Student: The target is a bacterial bAvd-like domain-containing protein.

Target sequence: MSPRYPIFEHWYKTLDWILGAIEKYPKNARFSIASRIGSISLDAMELLIEAIYTKNRKPILDQFNMQLEKLRIFFRLSHDRRYISTVQYGYISKAIDTAGKMAGGWKKS

Starting nanobody, numbered sequentially along its chain: QVQLVESGGALVQPGGSLRLSCAASGFLSSAKLMRWYRQAPGKEREWVAGMLRVGGYTSYEDSVKGRFTISRDDARNTVYLQMNSLKPEDTAVYYCNVYQKQSYWGQGTQVTVSS

In silico complex, binder last:
């Protein structure tokens, strides 16, 4: 069963990238920052699924946007601590911004 | 702890089919995300297919869409990858991955498609 909304395909690919990246964090970060990022990223995907089955999707997409904001903060911290490279940080920042734009468009429809 | 063992890799001719299996030693029914990756010699490991437990949503890398199908059998704690219309560029070691608070990886199974 494949998603029919572009944001699903985008966030699934982004989620996969995120899980691969946090897997490589140092052991001292895995229990804290890495685990939190993984959980937030999966929660975001689940909110997109819920939005399909809810008539009033706006509050759910607002919750999705909140997860994106949390991820922006944690990836900035990850970059500051050198858990991810500048190239990785640029990639994930752009991917999160794209997801936010798609969610904004979906809220208006 | 989740232990994963892949099987089903083989040598096949182009256009052939294979079914890979990934047997999990517990917790597959509680895992949130199941994925297949592959790694060709001298290349980085790349994502191939994934399945979310919630909603049963699947996603595929563009080069395998329509040819590969990920599935699961919770009763047998097994994730599958059905691979059809195999091409030489599909030659790789295939890895199963299960995510539950962290990633768990199998040791891989070799798929070779000889032209």
């Amino acid at each position: 069963m494949s998603p029919r909304y572009p944001i699903f395909e985008h966030w699934y690919k982004t989620l996969d990238w995120i899980l691969g990246a946090i897997e490589k964090y140092p052991k001292n970060a895995r229990f804290s920052i890495a685990s939190r990022i993984g959980s937030i990223s999966l929660d975001a995907m689940e909110l997109l699924i819920e939005a399909i089955y809810t008539k009033n999707r706006k509050p759910i997409l607002d919750q999705f946007n909140m997860q994106l904001e949390k991820l922006r903060i944690f990836f900035r911290l990850s970059h500051d601590r050198r858990y991810i490279s500048t190239v990785q940080y640029g990639y994930i920042s752009k991917a999160i911004d794209t997801a936010g734009k798609m969610a904004g468009g979906w809220k208006k429809s | 702890q989740v232990q994963l063992v892949e099987s089903g890799g083989a040598l096949v001719q182009p256009g052939g089919s294979l079914r890979l299996s990934c047997a999990a030693s517990g917790f597959l029914s509680s895992a949130k995300l199941m994925r297949w990756y592959r790694q060709a010699p001298g290349k980085e490991r790349e994502w191939v297919a994934g399945m979310l437990r919630v909603g049963g949503y699947t996603s595929y890398e563009d080069s395998v869409k329509g040819r590969f199908t990920i599935s699961r059998d919770d009763a047998r704690n097994t994730v599958y990858l059905q691979m059809n219309s195999l091409k030489p560029e599909d030659t790789a070691v295939y890895y199963c991955n299960v995510y539950q608070k962290q990633s768990y990886w199998g040791q891989g199974t070799q798929v070779t498609v000889s032209s």

Tutor: All structures and shifts in binding here are computed predictions, with no measurement to confirm them.

Student: The first trial changes the binder's CDR1, CDR2 and CDR3 with L33→V/M51→Y/Y99→A. The start has no reliable pose, so the old contacts are unknown. Does this sacrifice binding strength?

Tutor: Yes, predicted strength is sacrificed. The variant has no reliable pose either, so contacts can't explain it.

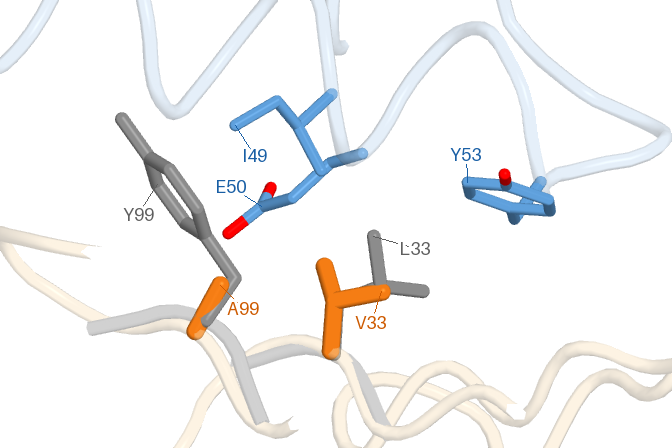
L33→V and Y99→A near target I49, E50 and Y53, with the old binder laid onto the new pose, old side chains gray, new ones orange and target residues blue. Each close-up shows one of several predicted models, with close polar atoms joined by dashes; the text follows the consensus of the predictions, so the two can differ.

Student: G50→D/M51→I/G55→P changes the start's CDR2, again with no known contacts. What's the effect on binding?

Tutor: Negative, as predicted. Replacing glycines may restrict the loop, but the pose is too uncertain to tell.

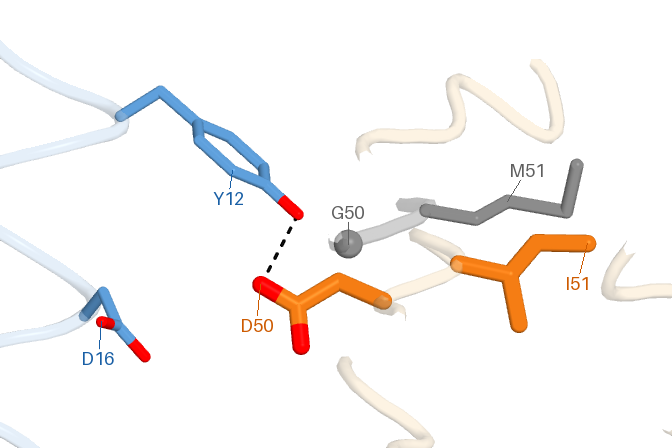
G50→D and M51→I near target Y12 and D16.

Student: Should K32→S/Q100→N/K101→R, in CDR1 and CDR3, bind worse than the start?

Tutor: Yes, it is expected to bind worse. Neither design docks convincingly, so the cause is unclear, and the start remains the running best.

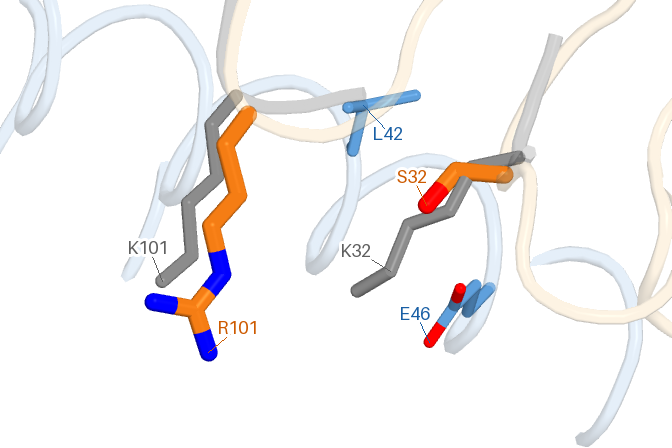
K32→S and K101→R near target L42 and E46.

Student: K32→R/Q102→F also changes CDR1 and CDR3 of the start. Is it beneficial, detrimental or neutral?

Tutor: Beneficial, with a large predicted gain and a credible pose. Binder R32 forms salt bridges with target D43 and E46, hydrogen-bonds to S39 and lies against L42. Binder F102 rests on target R30 and F31. Arginine's broad charged tip probably suits those acidic helix residues, while the ring buries surface, though their shares can't be separated. This becomes the running best.

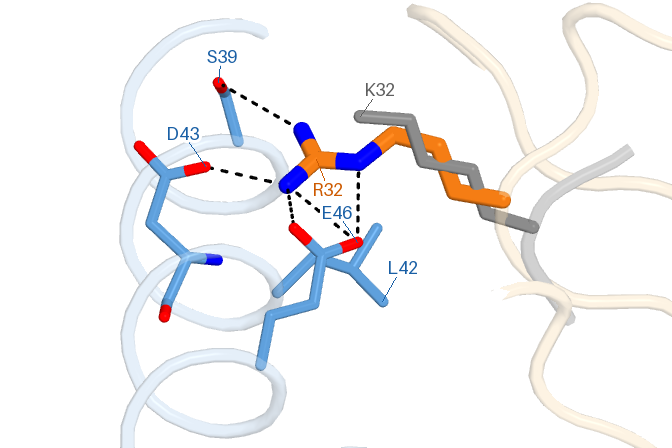
K32→R with target S39, L42, D43 and E46.

Student: Binder G50, in CDR2, only grazes target Y12. Does G50→S cost binding strength?

Tutor: Yes, the model predicts a loss. Serine also just grazes Y12, while the binder's framework W47 loses its packing there. Even a small side chain may disturb that fit.

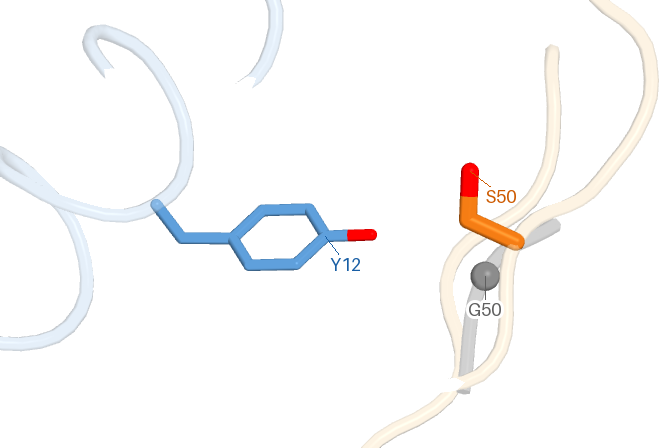
G50→S with target Y12.

Student: Next is R35→Y/V54→E/Y57→D. Binder R35, in CDR1, pairs with target D16 and touches L19. In CDR2, V54 contacts target E46, and Y57 covers S2, P3, F8 and I49. The effect?

Tutor: Negative, and strongly so in the prediction, with no dependable pose left. Removing a salt bridge, placing an acid beside target E46 and trading a ring for a charge could each contribute.

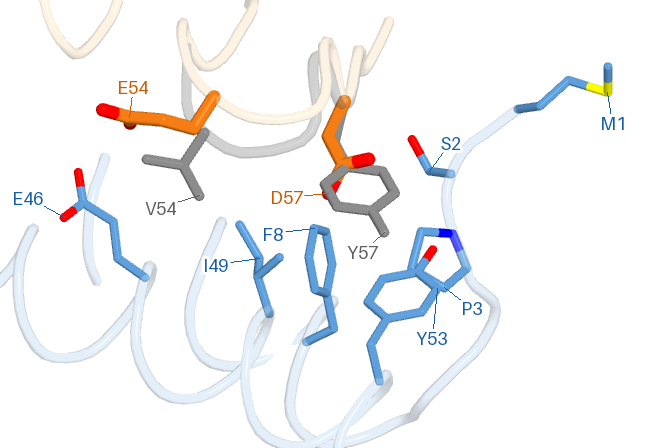
Y57→D and V54→E near target P3, F8, E46 and I49, with the variant laid onto the earlier pose.

Student: In R32→L/S59→P, R32 starts with its links to target S39, L42, D43 and E46, and CDR2's S59 sits against target Y12. Should this bind worse than the running best?

Tutor: Yes, it is predicted to be far worse. Leucine still touches target L42 and proline still touches Y12, but the salt bridges and hydrogen bond are gone. That is the likely cost, though proline may add to it.

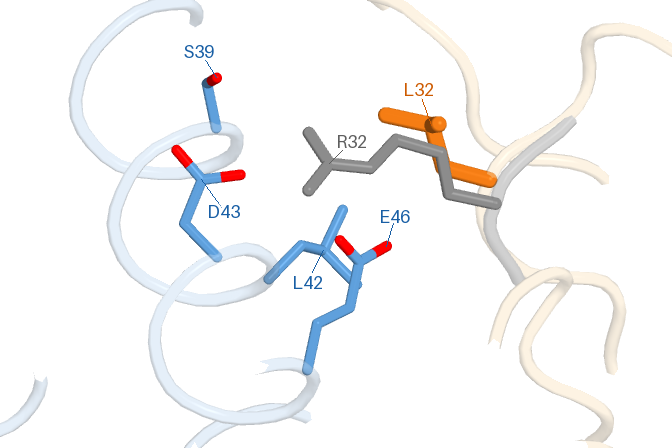
R32→L with target S39, L42, D43 and E46.

Student: R32→T/T58→N replaces that same arginine and a CDR2 threonine that brushes target S2. Which label fits?

Tutor: Detrimental, by a wide computed margin, and the pose becomes uncertain. Threonine is polar, but probably can't stand in for a long, charged side chain. T58→N isn't tested separately.

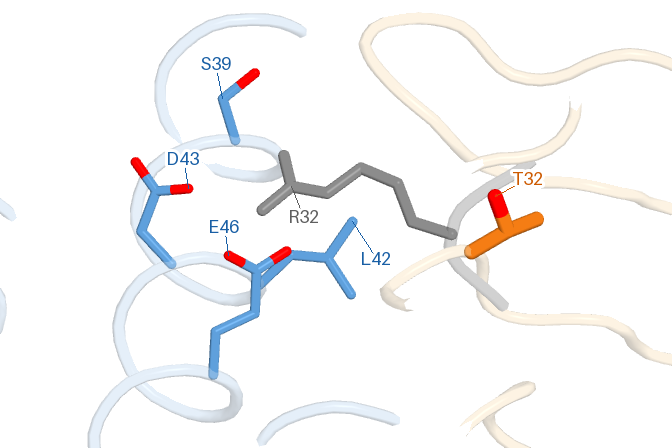
R32→T with target S39, L42, D43 and E46.

Student: Consider L33→V/G50→F/Y57→N. Binder L33 lightly touches target Y12, L15, L19 and L42, G50 skims Y12, and Y57 covers S2, P3, F8 and I49. Is strength sacrificed?

Tutor: Yes, predicted binding weakens. V33 meets target L42, F50 meets Y12 and L15, and N57 keeps only I49. Binder Y99 and S103 gain contact with target I22 and E23, respectively, but W47 again leaves Y12. The lost aromatic packing may outweigh these additions.

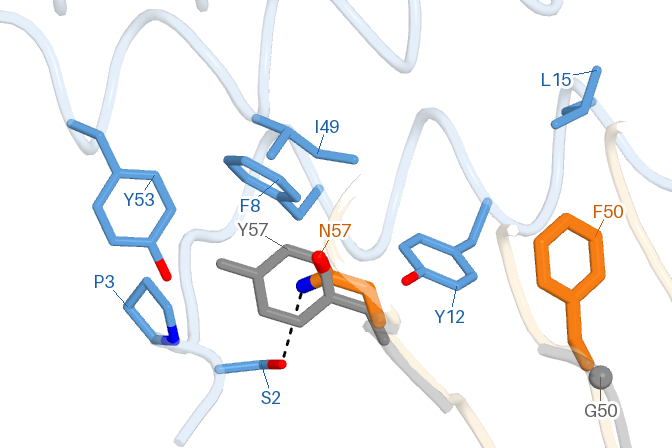
Y57→N and G50→F with target P3, F8, Y12, L15 and I49.

Student: R32→I/S59→R replaces the arginine at target D43 and E46 and the serine against target Y12. What's the effect?

Tutor: Negative, with a steep predicted drop and no trustworthy pose. Isoleucine can't form salt bridges, and an arginine elsewhere doesn't appear to compensate.

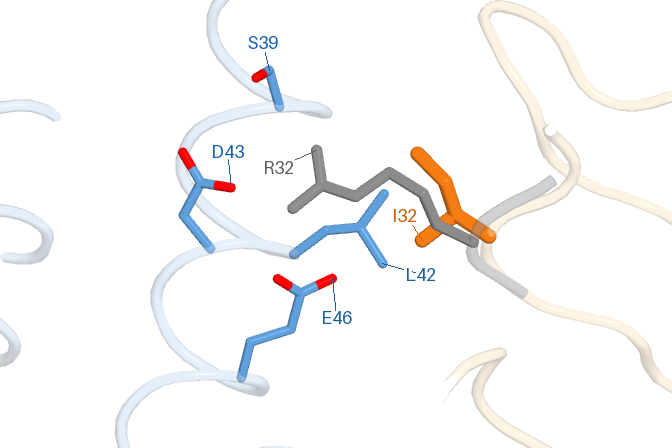
R32→I with target S39, L42, D43 and E46.

Student: Should R32→L alone, at that same patch of target S39, L42, D43 and E46, bind worse than the running best?

Tutor: Yes, far worse in the model, which no longer settles on a pose. This isolates position 32: leucine is damaging even without S59→P, probably because it can't supply arginine's charge and hydrogen bonding.

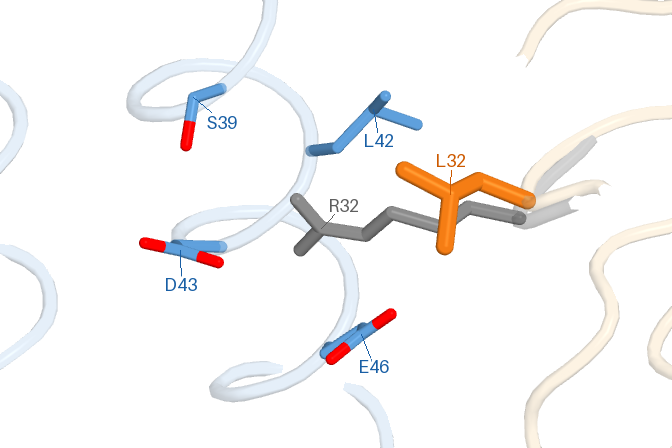
R32→L alone with target S39, L42, D43 and E46.

Student: In V54→T/T58→L/Y99→V, V54 contacts target E46, T58 brushes S2, and CDR3's Y99 lies across L19, G38 and L42. Beneficial, detrimental or neutral?

Tutor: Detrimental, with a large predicted loss. T54 has no lasting contact, L58 only skims target M1, and V99 keeps just L19. Binder S59 also leaves target Y12. Packing thins in several places, so no single change can be blamed.

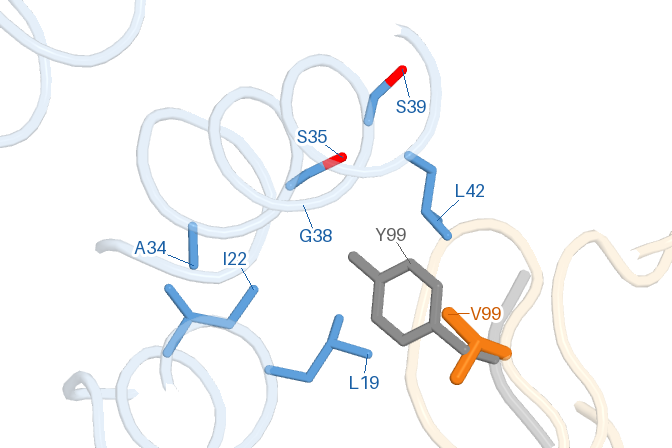
Y99→V with target L19, G38 and L42.

Student: Now M34→I/L52→F/K101→R. CDR1's M34 has no consistent contact, CDR2's L52 sits on target M45 and I49, and CDR3's K101 grazes target S35. Does this give up strength?

Tutor: No, predicted strength improves. F52 keeps target M45 and I49 and adds Y12, L15 and L42, plausibly filling a hydrophobic patch that leucine only partly covers. R101 lies against target F31 and hydrogen-bonds to its backbone and to S35. I34 still makes no steady contact. The credit belongs to the set, and all three carry forward in the running best.

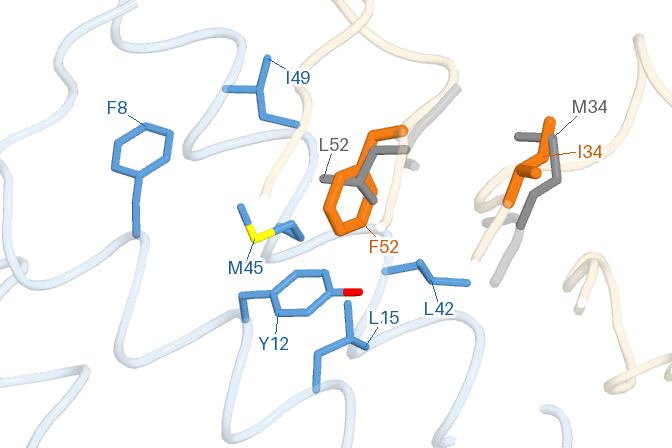
L52→F and M34→I with target Y12, L15, L42, M45 and I49 nearby.

Student: F52→Q/Y99→W replaces that phenylalanine and the tyrosine on target L19, G38 and L42. In a word?

Tutor: Negative, with much weaker binding predicted. Q52 keeps only target I49, while W99 retains tyrosine's contacts and adds S39. Binder R32 loses its hydrogen bond to target S39, and Y57 leaves M45. R101 trades its bond to the target's F31 backbone for a backbone bond with S35. Glutamine probably suits the hydrophobic patch poorly, and tryptophan may crowd R32.

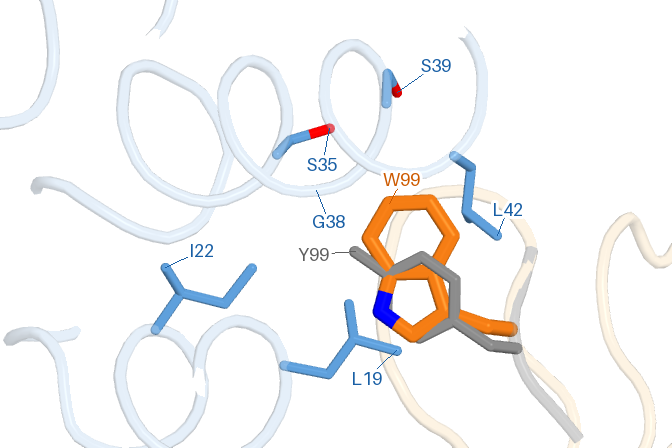
Y99→W with target L19, G38, S39 and L42.

Student: Y99→R/F102→L replaces the CDR3 rings on target L19, G38 and L42 and on R30 and F31. Should it bind worse than the running best?

Tutor: No, it is expected to bind about the same. R99 touches only target L19, and L102 only F31. Fewer contacts don't explain an unchanged result, but neither ring seems indispensable. The running best stays.

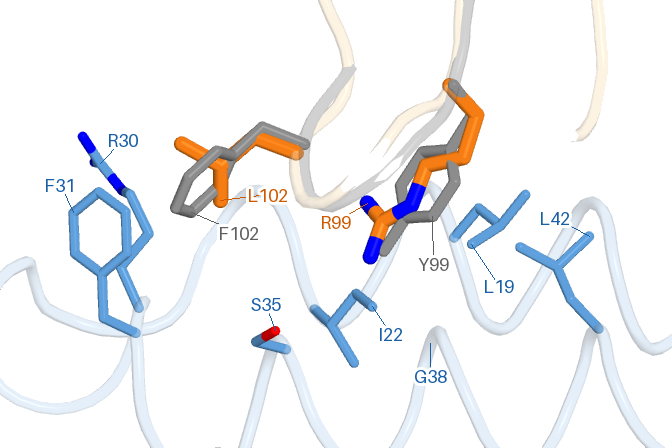
Y99→R and F102→L with target L19, R30, F31, G38 and L42.

Student: F52→Y/Y99→S/F102→L replaces those same rings, plus the one spanning target Y12, L15, L42, M45 and I49. Your label?

Tutor: Detrimental, and heavily so in the prediction. The pose shifts: Y52 keeps only target M45 and I49, S99 scarcely reaches L19, and L102 moves to I22 and A34. Binder Y57 leaves target M45, and R101 loses its bond to the F31 backbone. Since F102→L is tolerated alongside R99, the likelier causes are a hydroxyl in the hydrophobic patch or too short a residue at 99.

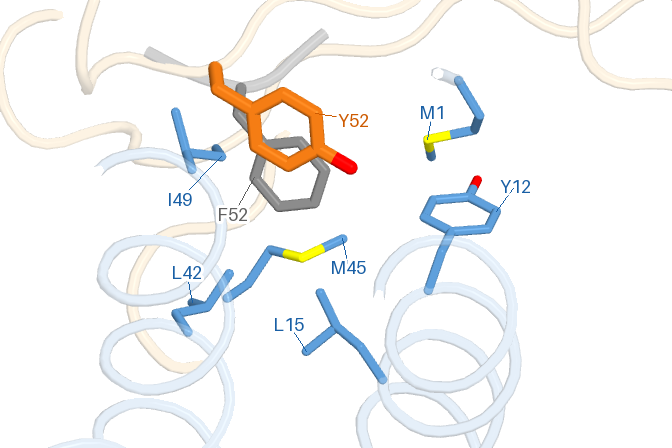
F52→Y with target Y12, L15, L42, M45 and I49.

Student: Binder G55, in CDR2, makes only glancing contact with target I49. Does G55→R sacrifice strength?

Tutor: No, predicted strength improves. R55 forms a salt bridge with target E50 and lies along I49 and Y53. Binder V54 also gains contact with E50, although Y57 leaves target M45. Arginine's long stem and charged tip seem to suit hydrophobic surface bordered by an acid. The change is kept.

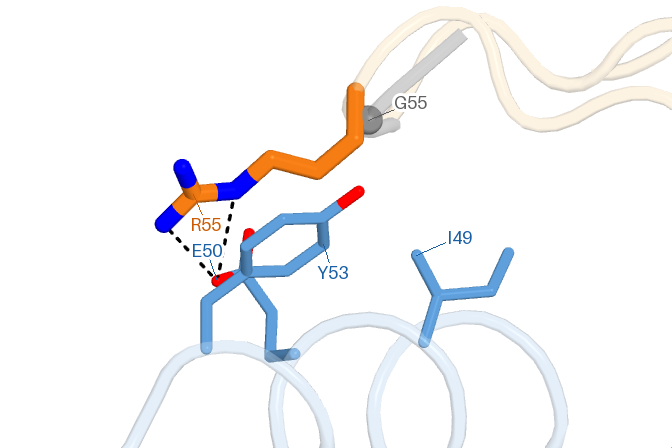
G55→R with target I49, E50 and Y53.

Student: Which design is best overall?

Tutor: The one with K32→R/M34→I/L52→F/G55→R/K101→R/Q102→F, which has a confidently modelled interface and is predicted to bind far better than the start.

Its sequence: QVQLVESGGALVQPGGSLRLSCAASGFLSSARLIRWYRQAPGKEREWVAGMFRVRGYTSYEDSVKGRFTISRDDARNTVYLQMNSLKPEDTAVYYCNVYQRFSYWGQGTQVTVSS

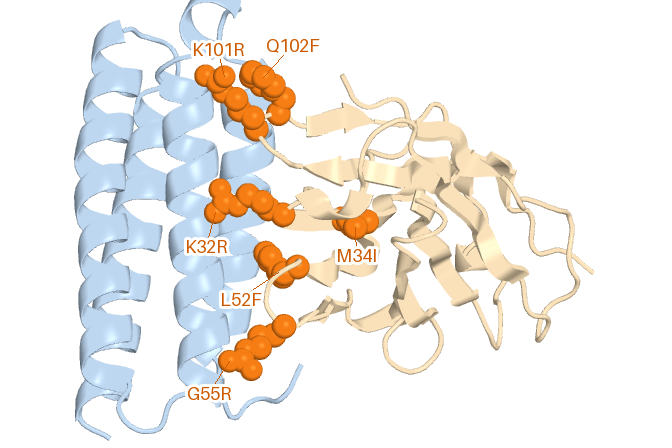
The whole final complex, with the target pale blue, the binder pale orange and side chains that differ from the start as orange spheres.

Student: What does this target want from a binder?

Tutor: The predictions favor arginines facing its acidic helix residues and hydrophobic rings on the surface between them. The best evidence is for binder R32 at target D43 and E46, and R55 at E50, each tested by a single change. Binder R35 also pairs with target D16.

Among the rings, the models favor binder F52 on target Y12, L15, L42, M45 and I49, and Y57 on F8, I49 and I52, though both are judged only within combined changes. In CDR3, Y99 covers target L19 and L42, while R101 and F102 hold the region around F31. Positions 99 and 102 allow some substitution. Framework Y37, W47 and W105 hydrogen-bond to target D16, Y12 and E23, respectively.

The predictions argue against uncharged residues at binder position 32 and against side chains at 50, which seem to pull W47 off target Y12. More tentatively, they disfavor polar replacements at 52, short residues at 57 or 99, and an acid at 54 beside the target's own acids.